# Interface edits in a minibinder against ribosomal RNA large subunit methyltransferase H

The target is ribosomal RNA large subunit methyltransferase H from Thermoflavifilum.

Target sequence: MRIVIWAIAKKTAPGLEEAISEYEERLNRFIPMHTELIPPAQPTTDFQAARRIEADRVLQRLREKDYLVLLDEHGKAFSTSEWAAWMTERQMENISRLIFLIGGAYGVDKQLKQKARLMISLSRLTFPHQLARLILTEQLYRVFTILHHQPYHHES

Starting binder: VPDSLLFADPLAKYIKYLFDSVDDDDEEGKQEVRDLADKIAELLRERDPDEYRYFSRKARKILS

Here is the predicted structure of the unmutated complex.
């Protein structure tokens, strides 16, 4: 199994690239992982059409043995311990890619919600999608430090 | 960066990057950065008191 982060974005802001790269390097010491940028829809006032265009781009990239997780503020909120237990279960399954999707500015079309195996929330707060990538990558690193009994943060 | 500040330090640097990019007369832009810093501080408060304190001190100096 490998972890893939899909971000609907053109690029990461210059102030975040080094931080995200640091966590990706640390996370790659535990499990193969990478991030792919999926092109966003062009700017429009037709948000539903933009969501459908972006959903089609994601669906074209999906494979049979993919496990799709959507990041959504209304998704299930896991404690760090619950995340660790959930991750252990996924590593025991026949999953080729464990995919975390960070949606674009227009949100996520229901076609993707229907394909997703899980919707999760990283915080009850809404963050810019560039920060969501850093927050997700940090959360995954924290989970793997727990699974491998490595010090990172003191918390329950 | 010490591992104990691995998350808070980049977040503070990002707030500095954003605030330095706002024109001196763009009060709406400045307020948007302050609002984002408040959200980041709240996230850190839920996760780690040491990172929260570090970030809050840095953000106060940046946004003063």

All structures and binding outcomes here are computed predictions, not measurements.

## Charged positions on helices 2 and 3

The first mutant carries E51S in binder helix 3, and predicted binding is unchanged from the starting design, which serves as the reference. Serine gives up the glutamate's contact with target H153, and binder D48 loses its hydrogen bond to the same histidine. Both interactions appear dispensable.

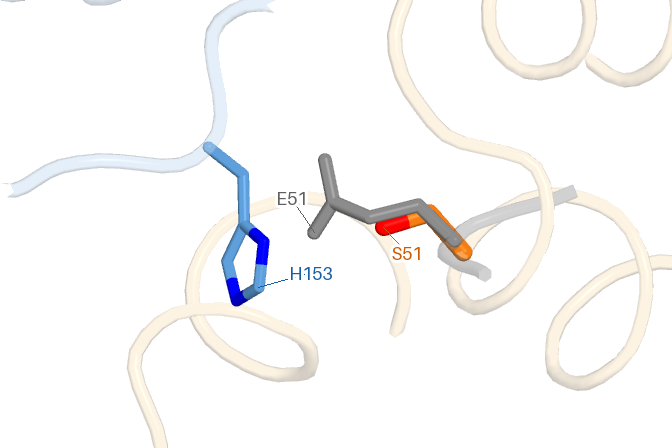
E51S beside target H153, with the old side chain gray, the new one orange and target residues blue. Throughout, dashed lines are the polar contacts of just the one model drawn; the description keeps to bonds found in a majority of the models.

E42R, in helix 2, is predicted to bind about as well as the reference, which stays in place. Reversing the charge removes a salt bridge to target R124, but arginine still lies against target L125. That salt bridge therefore seems to contribute little.

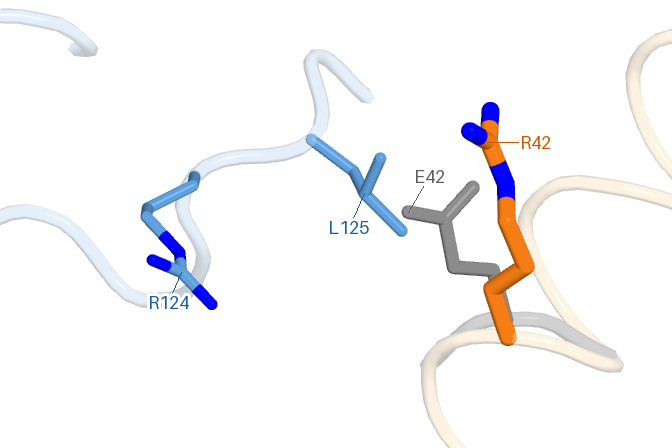
E42R with target R124 and L125.

## The contact faces of helices 1 and 2

Combining D3P, L11W and E42Q greatly reduces predicted binding. Proline in the binder's opening loop loses the salt bridge to target R26, and glutamine loses the one to target R124. In helix 1, tryptophan reaches target I135 as well as L134, while the binder shifts and its F7 leaves both residues. The bulky ring may crowd F7 out, although its effect is not isolated.

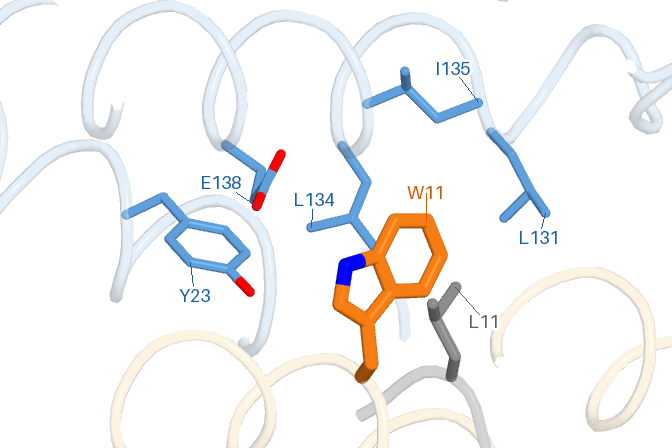
L11W among target Y23, L131, L134, I135 and E138.

The Y17Q, K39L, L43I mutant underperforms in silico. Glutamine only grazes target P14, where the tyrosine rested. Leucine 39 trades a hydrogen bond to the target T126 backbone for contact with target L125. Isoleucine 43, which branches closer to the backbone than leucine, keeps target F127 but no longer reaches I135. Any of these losses could contribute.

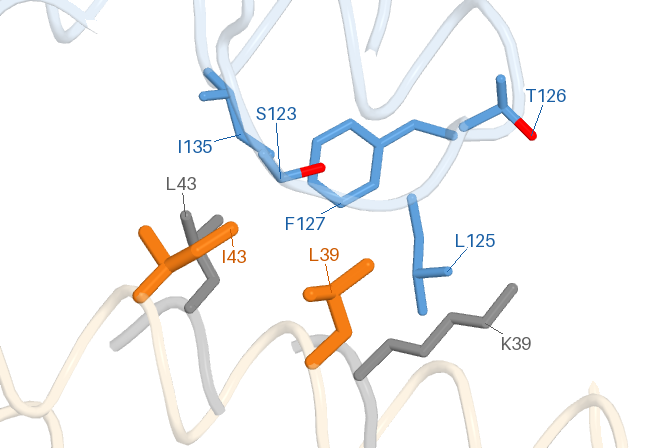
K39L and L43I with target L125, T126, F127 and I135.

For E42R, E46Q and R47D together, the predicted effect is negative. Binder R47 formed a salt bridge with target E138 and a hydrogen bond with Q139; the short, acidic aspartate makes neither and touches target R142 instead. Since E42R alone is neutral and binder position 46 makes only marginal contact either way, R47D is the likeliest cause.

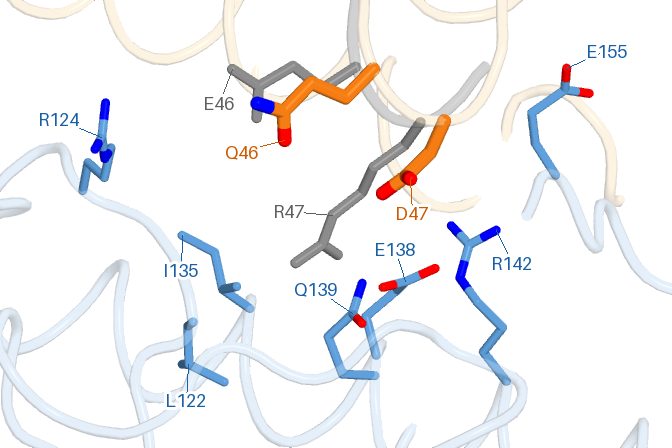
R47D and E46Q near target R124, E138, Q139, R142 and E155.

A mutant with L6N, Y14W and E42D is predicted to bind far worse. Asparagine abandons the leucine's packing against target Y23 and R26, and aspartate finds no lasting partner. Tryptophan adds contacts, including a hydrogen bond to target Q130, but the binder moves and its F7 loses a backbone hydrogen bond to target Y23. Local gains apparently cannot offset the wider disruption.

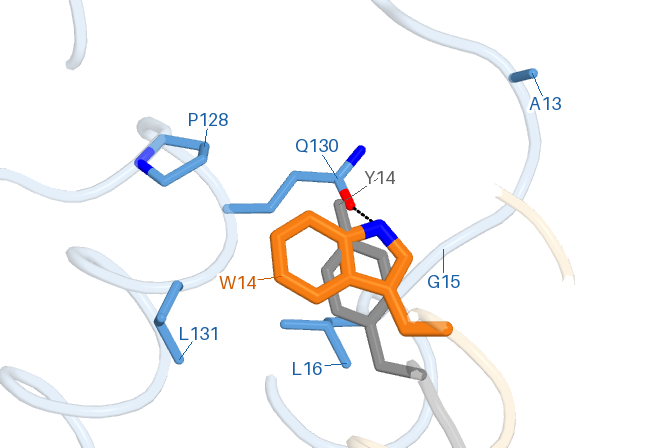
Y14W with target G15, L16, P128, Q130 and L131.

With E42F, L43I and E46D, predicted binding is reduced. Phenylalanine keeps target L125 without the R124 salt bridge, and aspartate gains a backbone hydrogen bond with target S156. Isoleucine again falls short of target I135, which suggests that reach matters at binder position 43.

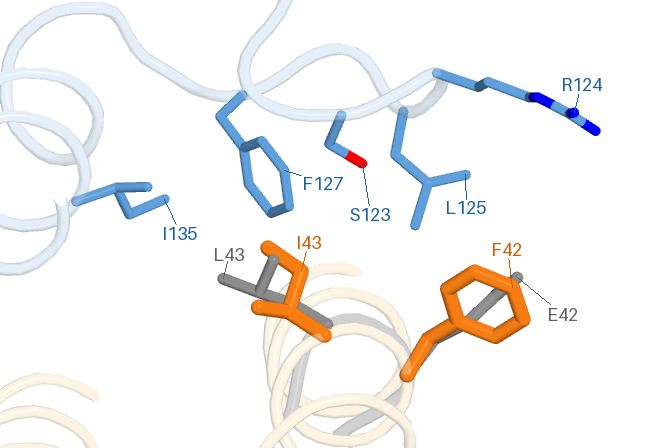
L43I and E42F with target R124, L125, F127 and I135.

P10N, in helix 1, improves predicted binding, and this mutant becomes the reference. Asparagine touches target A19 just as proline did. Elsewhere, binder E51 gains a salt bridge to target R142, while binder L6 and L11 lose their packing against target R26 and L134, respectively. These contacts do not clearly explain the gain; removing proline may relax the helix backbone.

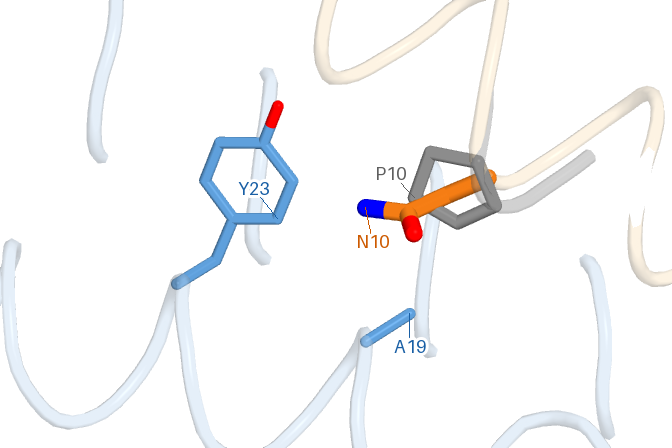
P10N beside target A19 and Y23.

## The target's 124–128 loop and neighboring helices

Adding L6N, K39Y and E51D to the new reference has a strongly negative predicted effect. Asparagine replaces nonpolar packing on target Y23 with hydrogen bonds to target E22 and Y23. Tyrosine meets target L125 but loses the lysine's hold on target T126 and F127, and the shorter aspartate loses the salt bridge to target R142. The new hydrogen bonds, which must compete with water, may be poor compensation.

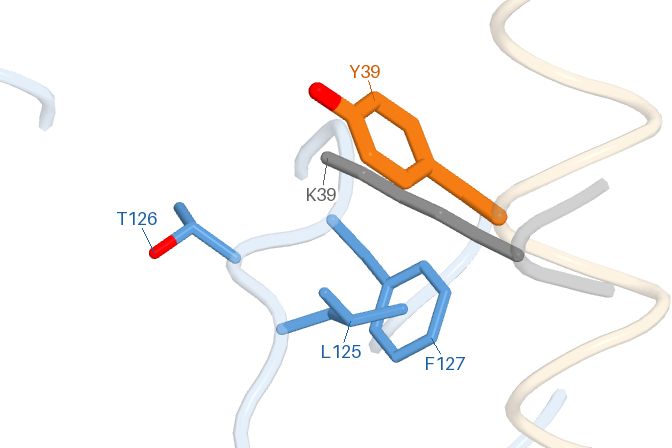
K39Y with target L125, T126 and F127.

The Y17F, K39Y, I40L mutant underperforms by a wide margin in silico. Phenylalanine preserves the contacts with target P14 and G15, as leucine does with target L131. Tyrosine 39 only skims the target loop, however, while binder E42 loses target R124 and binder L43 loses target F127. A large ring at position 39 may disturb how helix 2 sits, though K39Y is not tested alone.

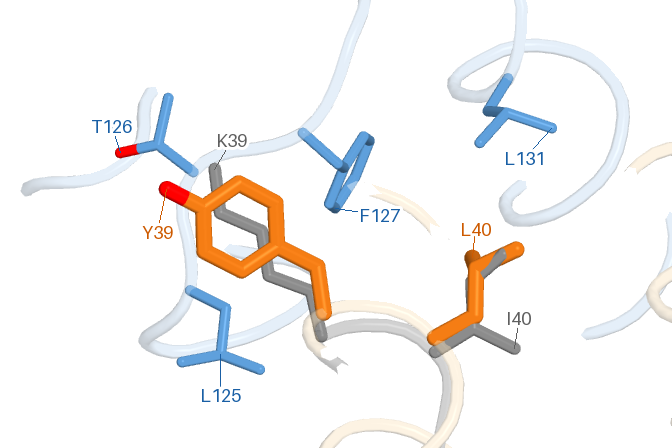
K39Y and I40L with target L125, T126, F127 and L131.

D3Y, E42P and R47K together sharply reduce predicted binding. Tyrosine exchanges the salt bridge to target R26 for hydrogen bonds and packing around target R26, Y141 and Y152, and lysine retains the bridge to target E138. Proline loses target R124 and L125, and binder E46 also loses a salt bridge to R124. Proline has no backbone amide hydrogen, so distortion of helix 2 is a plausible cause.

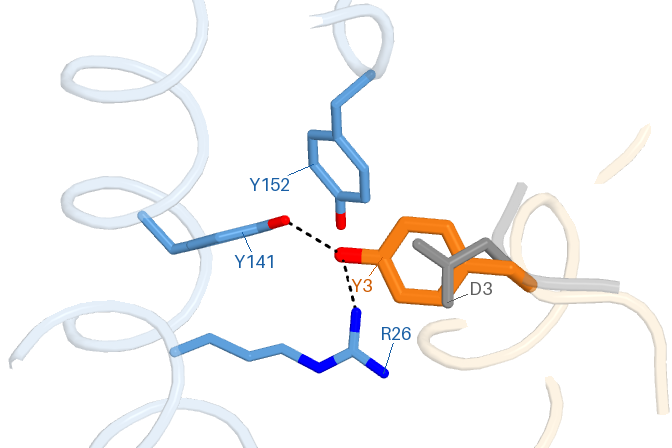
D3Y with target R26, Y141 and Y152.

The mutant bearing Y17F, K39E and E42L is predicted to bind worse. Phenylalanine again keeps its neighbors. Glutamate lies along target L125 and F127 but cannot donate the lysine's hydrogen bond to target T126. Leucine hardly reaches L125, and binder positions 42 and 46 both lose their salt bridges to target R124. Together these changes may loosen the grip on the loop.

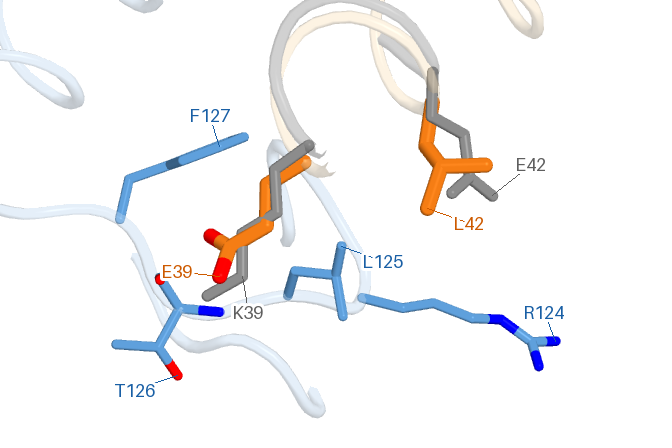
K39E and E42L with target R124, L125, T126 and F127.

## The surface around target Y23 and I135

F7E alone greatly reduces predicted binding. The helix 1 phenylalanine sat against target Y23, L134, I135 and E138. The mutant cannot be placed reliably on the target, so its contacts are unknown. Glutamate would bring a charge into a largely nonpolar site beside the acidic target E138, which probably explains the loss.

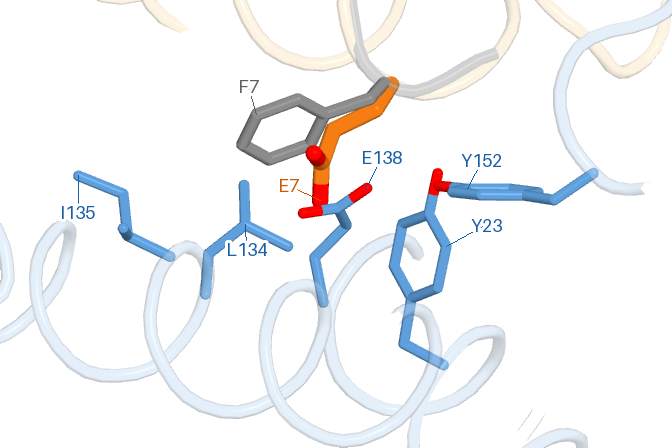
F7E laid onto the reference pose, with target Y23, L134, I135 and E138.

The N10Y, Y17K, L43Y mutant outperforms in silico and becomes the reference. Tyrosine 10 extends from target A19 across E18, E22 and Y23 of the same helix. Tyrosine 43 keeps target F127 and I135, adds S123 and hydrogen-bonds to Q139, suiting a site with both nonpolar and polar groups. Lysine 17 largely withdraws from target P14 and G15. The tyrosines are plausible sources of the gain, but the three edits cannot be separated.

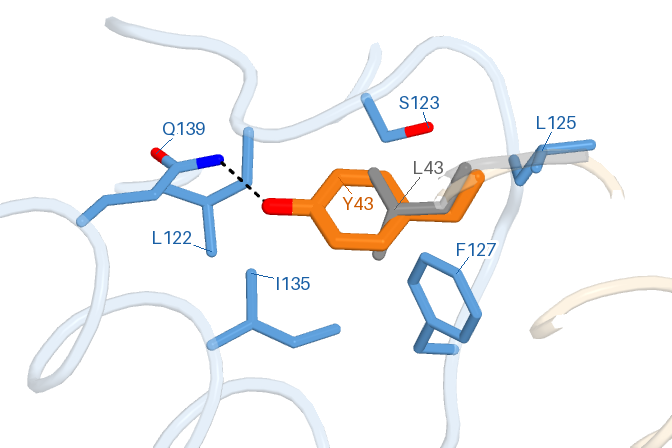
L43Y with target S123, F127, I135 and Q139.

## The interface rim and adjoining helix faces

On this background, K39L leaves predicted binding essentially unchanged and is not carried forward. The hydrogen bond to the target T126 backbone gives way to nonpolar contact with target L125 and F127, apparently an even exchange. This hints that K39L was not the main liability when combined with Y17Q and L43I.

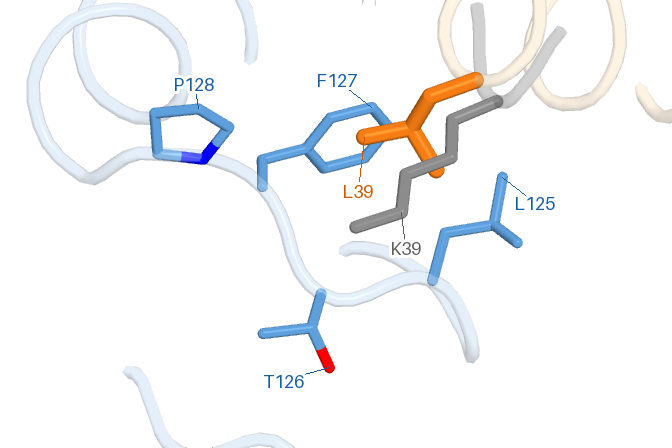
K39L with target L125, T126, F127 and P128.

The predicted effect of F19A, E32Q and P49E is neutral, and the reference is retained. Binder positions 19 and 32, in helices 1 and 2, have no persistent target contact before or after. Position 49, in helix 3, loses only a glancing contact with target E155, so little changes at the interface.

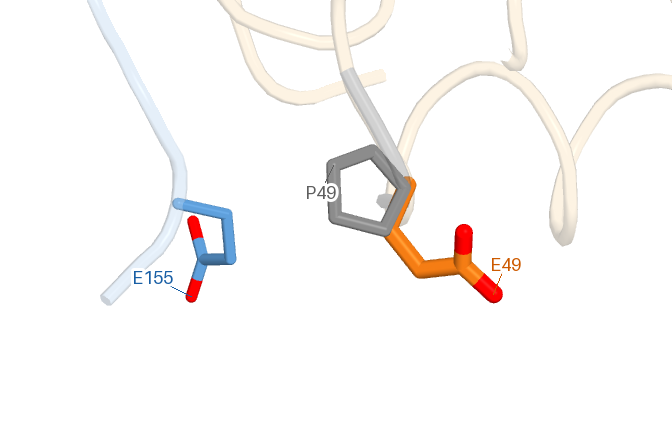
P49E near target E155.

With S4D, L11F and Y43R, the binder is predicted to bind much worse. Aspartate in the opening loop loses the serine's contact with target H153, while phenylalanine gains packing against target L131, L134 and I135. Arginine keeps only target F127, giving up S123, I135 and the hydrogen bond to Q139. Losing the tyrosine probably matters, although the other edits may share the cost.

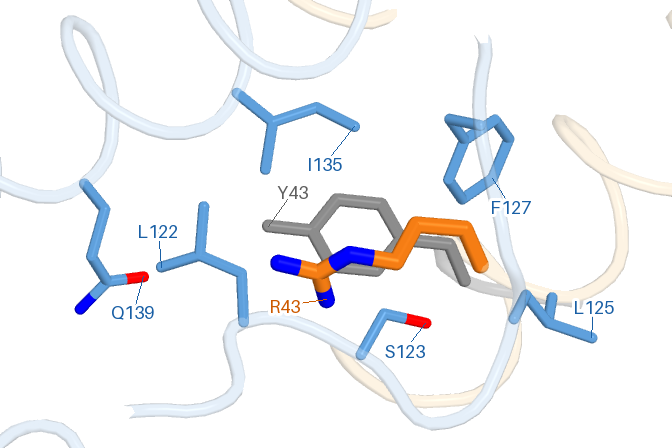
Y43R with target S123, F127, I135 and Q139.

## The whole interface

The best design is the N10Y, Y17K, L43Y mutant. It differs from the start by P10Y, Y17K and L43Y, is predicted to bind far better, and has a confidently modelled interface.

Final binder: VPDSLLFADYLAKYIKKLFDSVDDDDEEGKQEVRDLADKIAEYLRERDPDEYRYFSRKARKILS

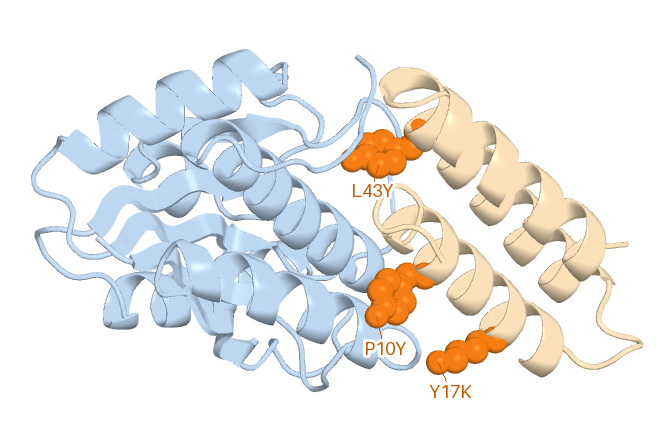
The final complex, with the target pale blue, the binder pale orange and side chains that differ from the start as orange spheres.

The predictions favor aromatic side chains at binder positions 7, 10 and 43. The clearest evidence is for F7, seated against target Y23, L134 and I135. Y10 covers the target helix from E18 to Y23, and Y43 spans target F127 and I135 while bonding to Q139. Around these, the predictions favor a long basic residue at binder position 47 facing target E138, and probably leucine at 6 and an acid at 3 facing target R26. Binder position 39 accepts lysine or leucine, 42 accepts glutamate or arginine, and 19, 32 and 49 tolerate the edits tried.

The predictions argue most directly against an acid at binder position 7. On evidence from combined edits, they also disfavor aromatic rings at 11 or 39, proline at 42, aspartate at 47, and side chains at 43 that lose contact with target I135. Added contacts are not enough in these models when they come at the expense of the existing anchors.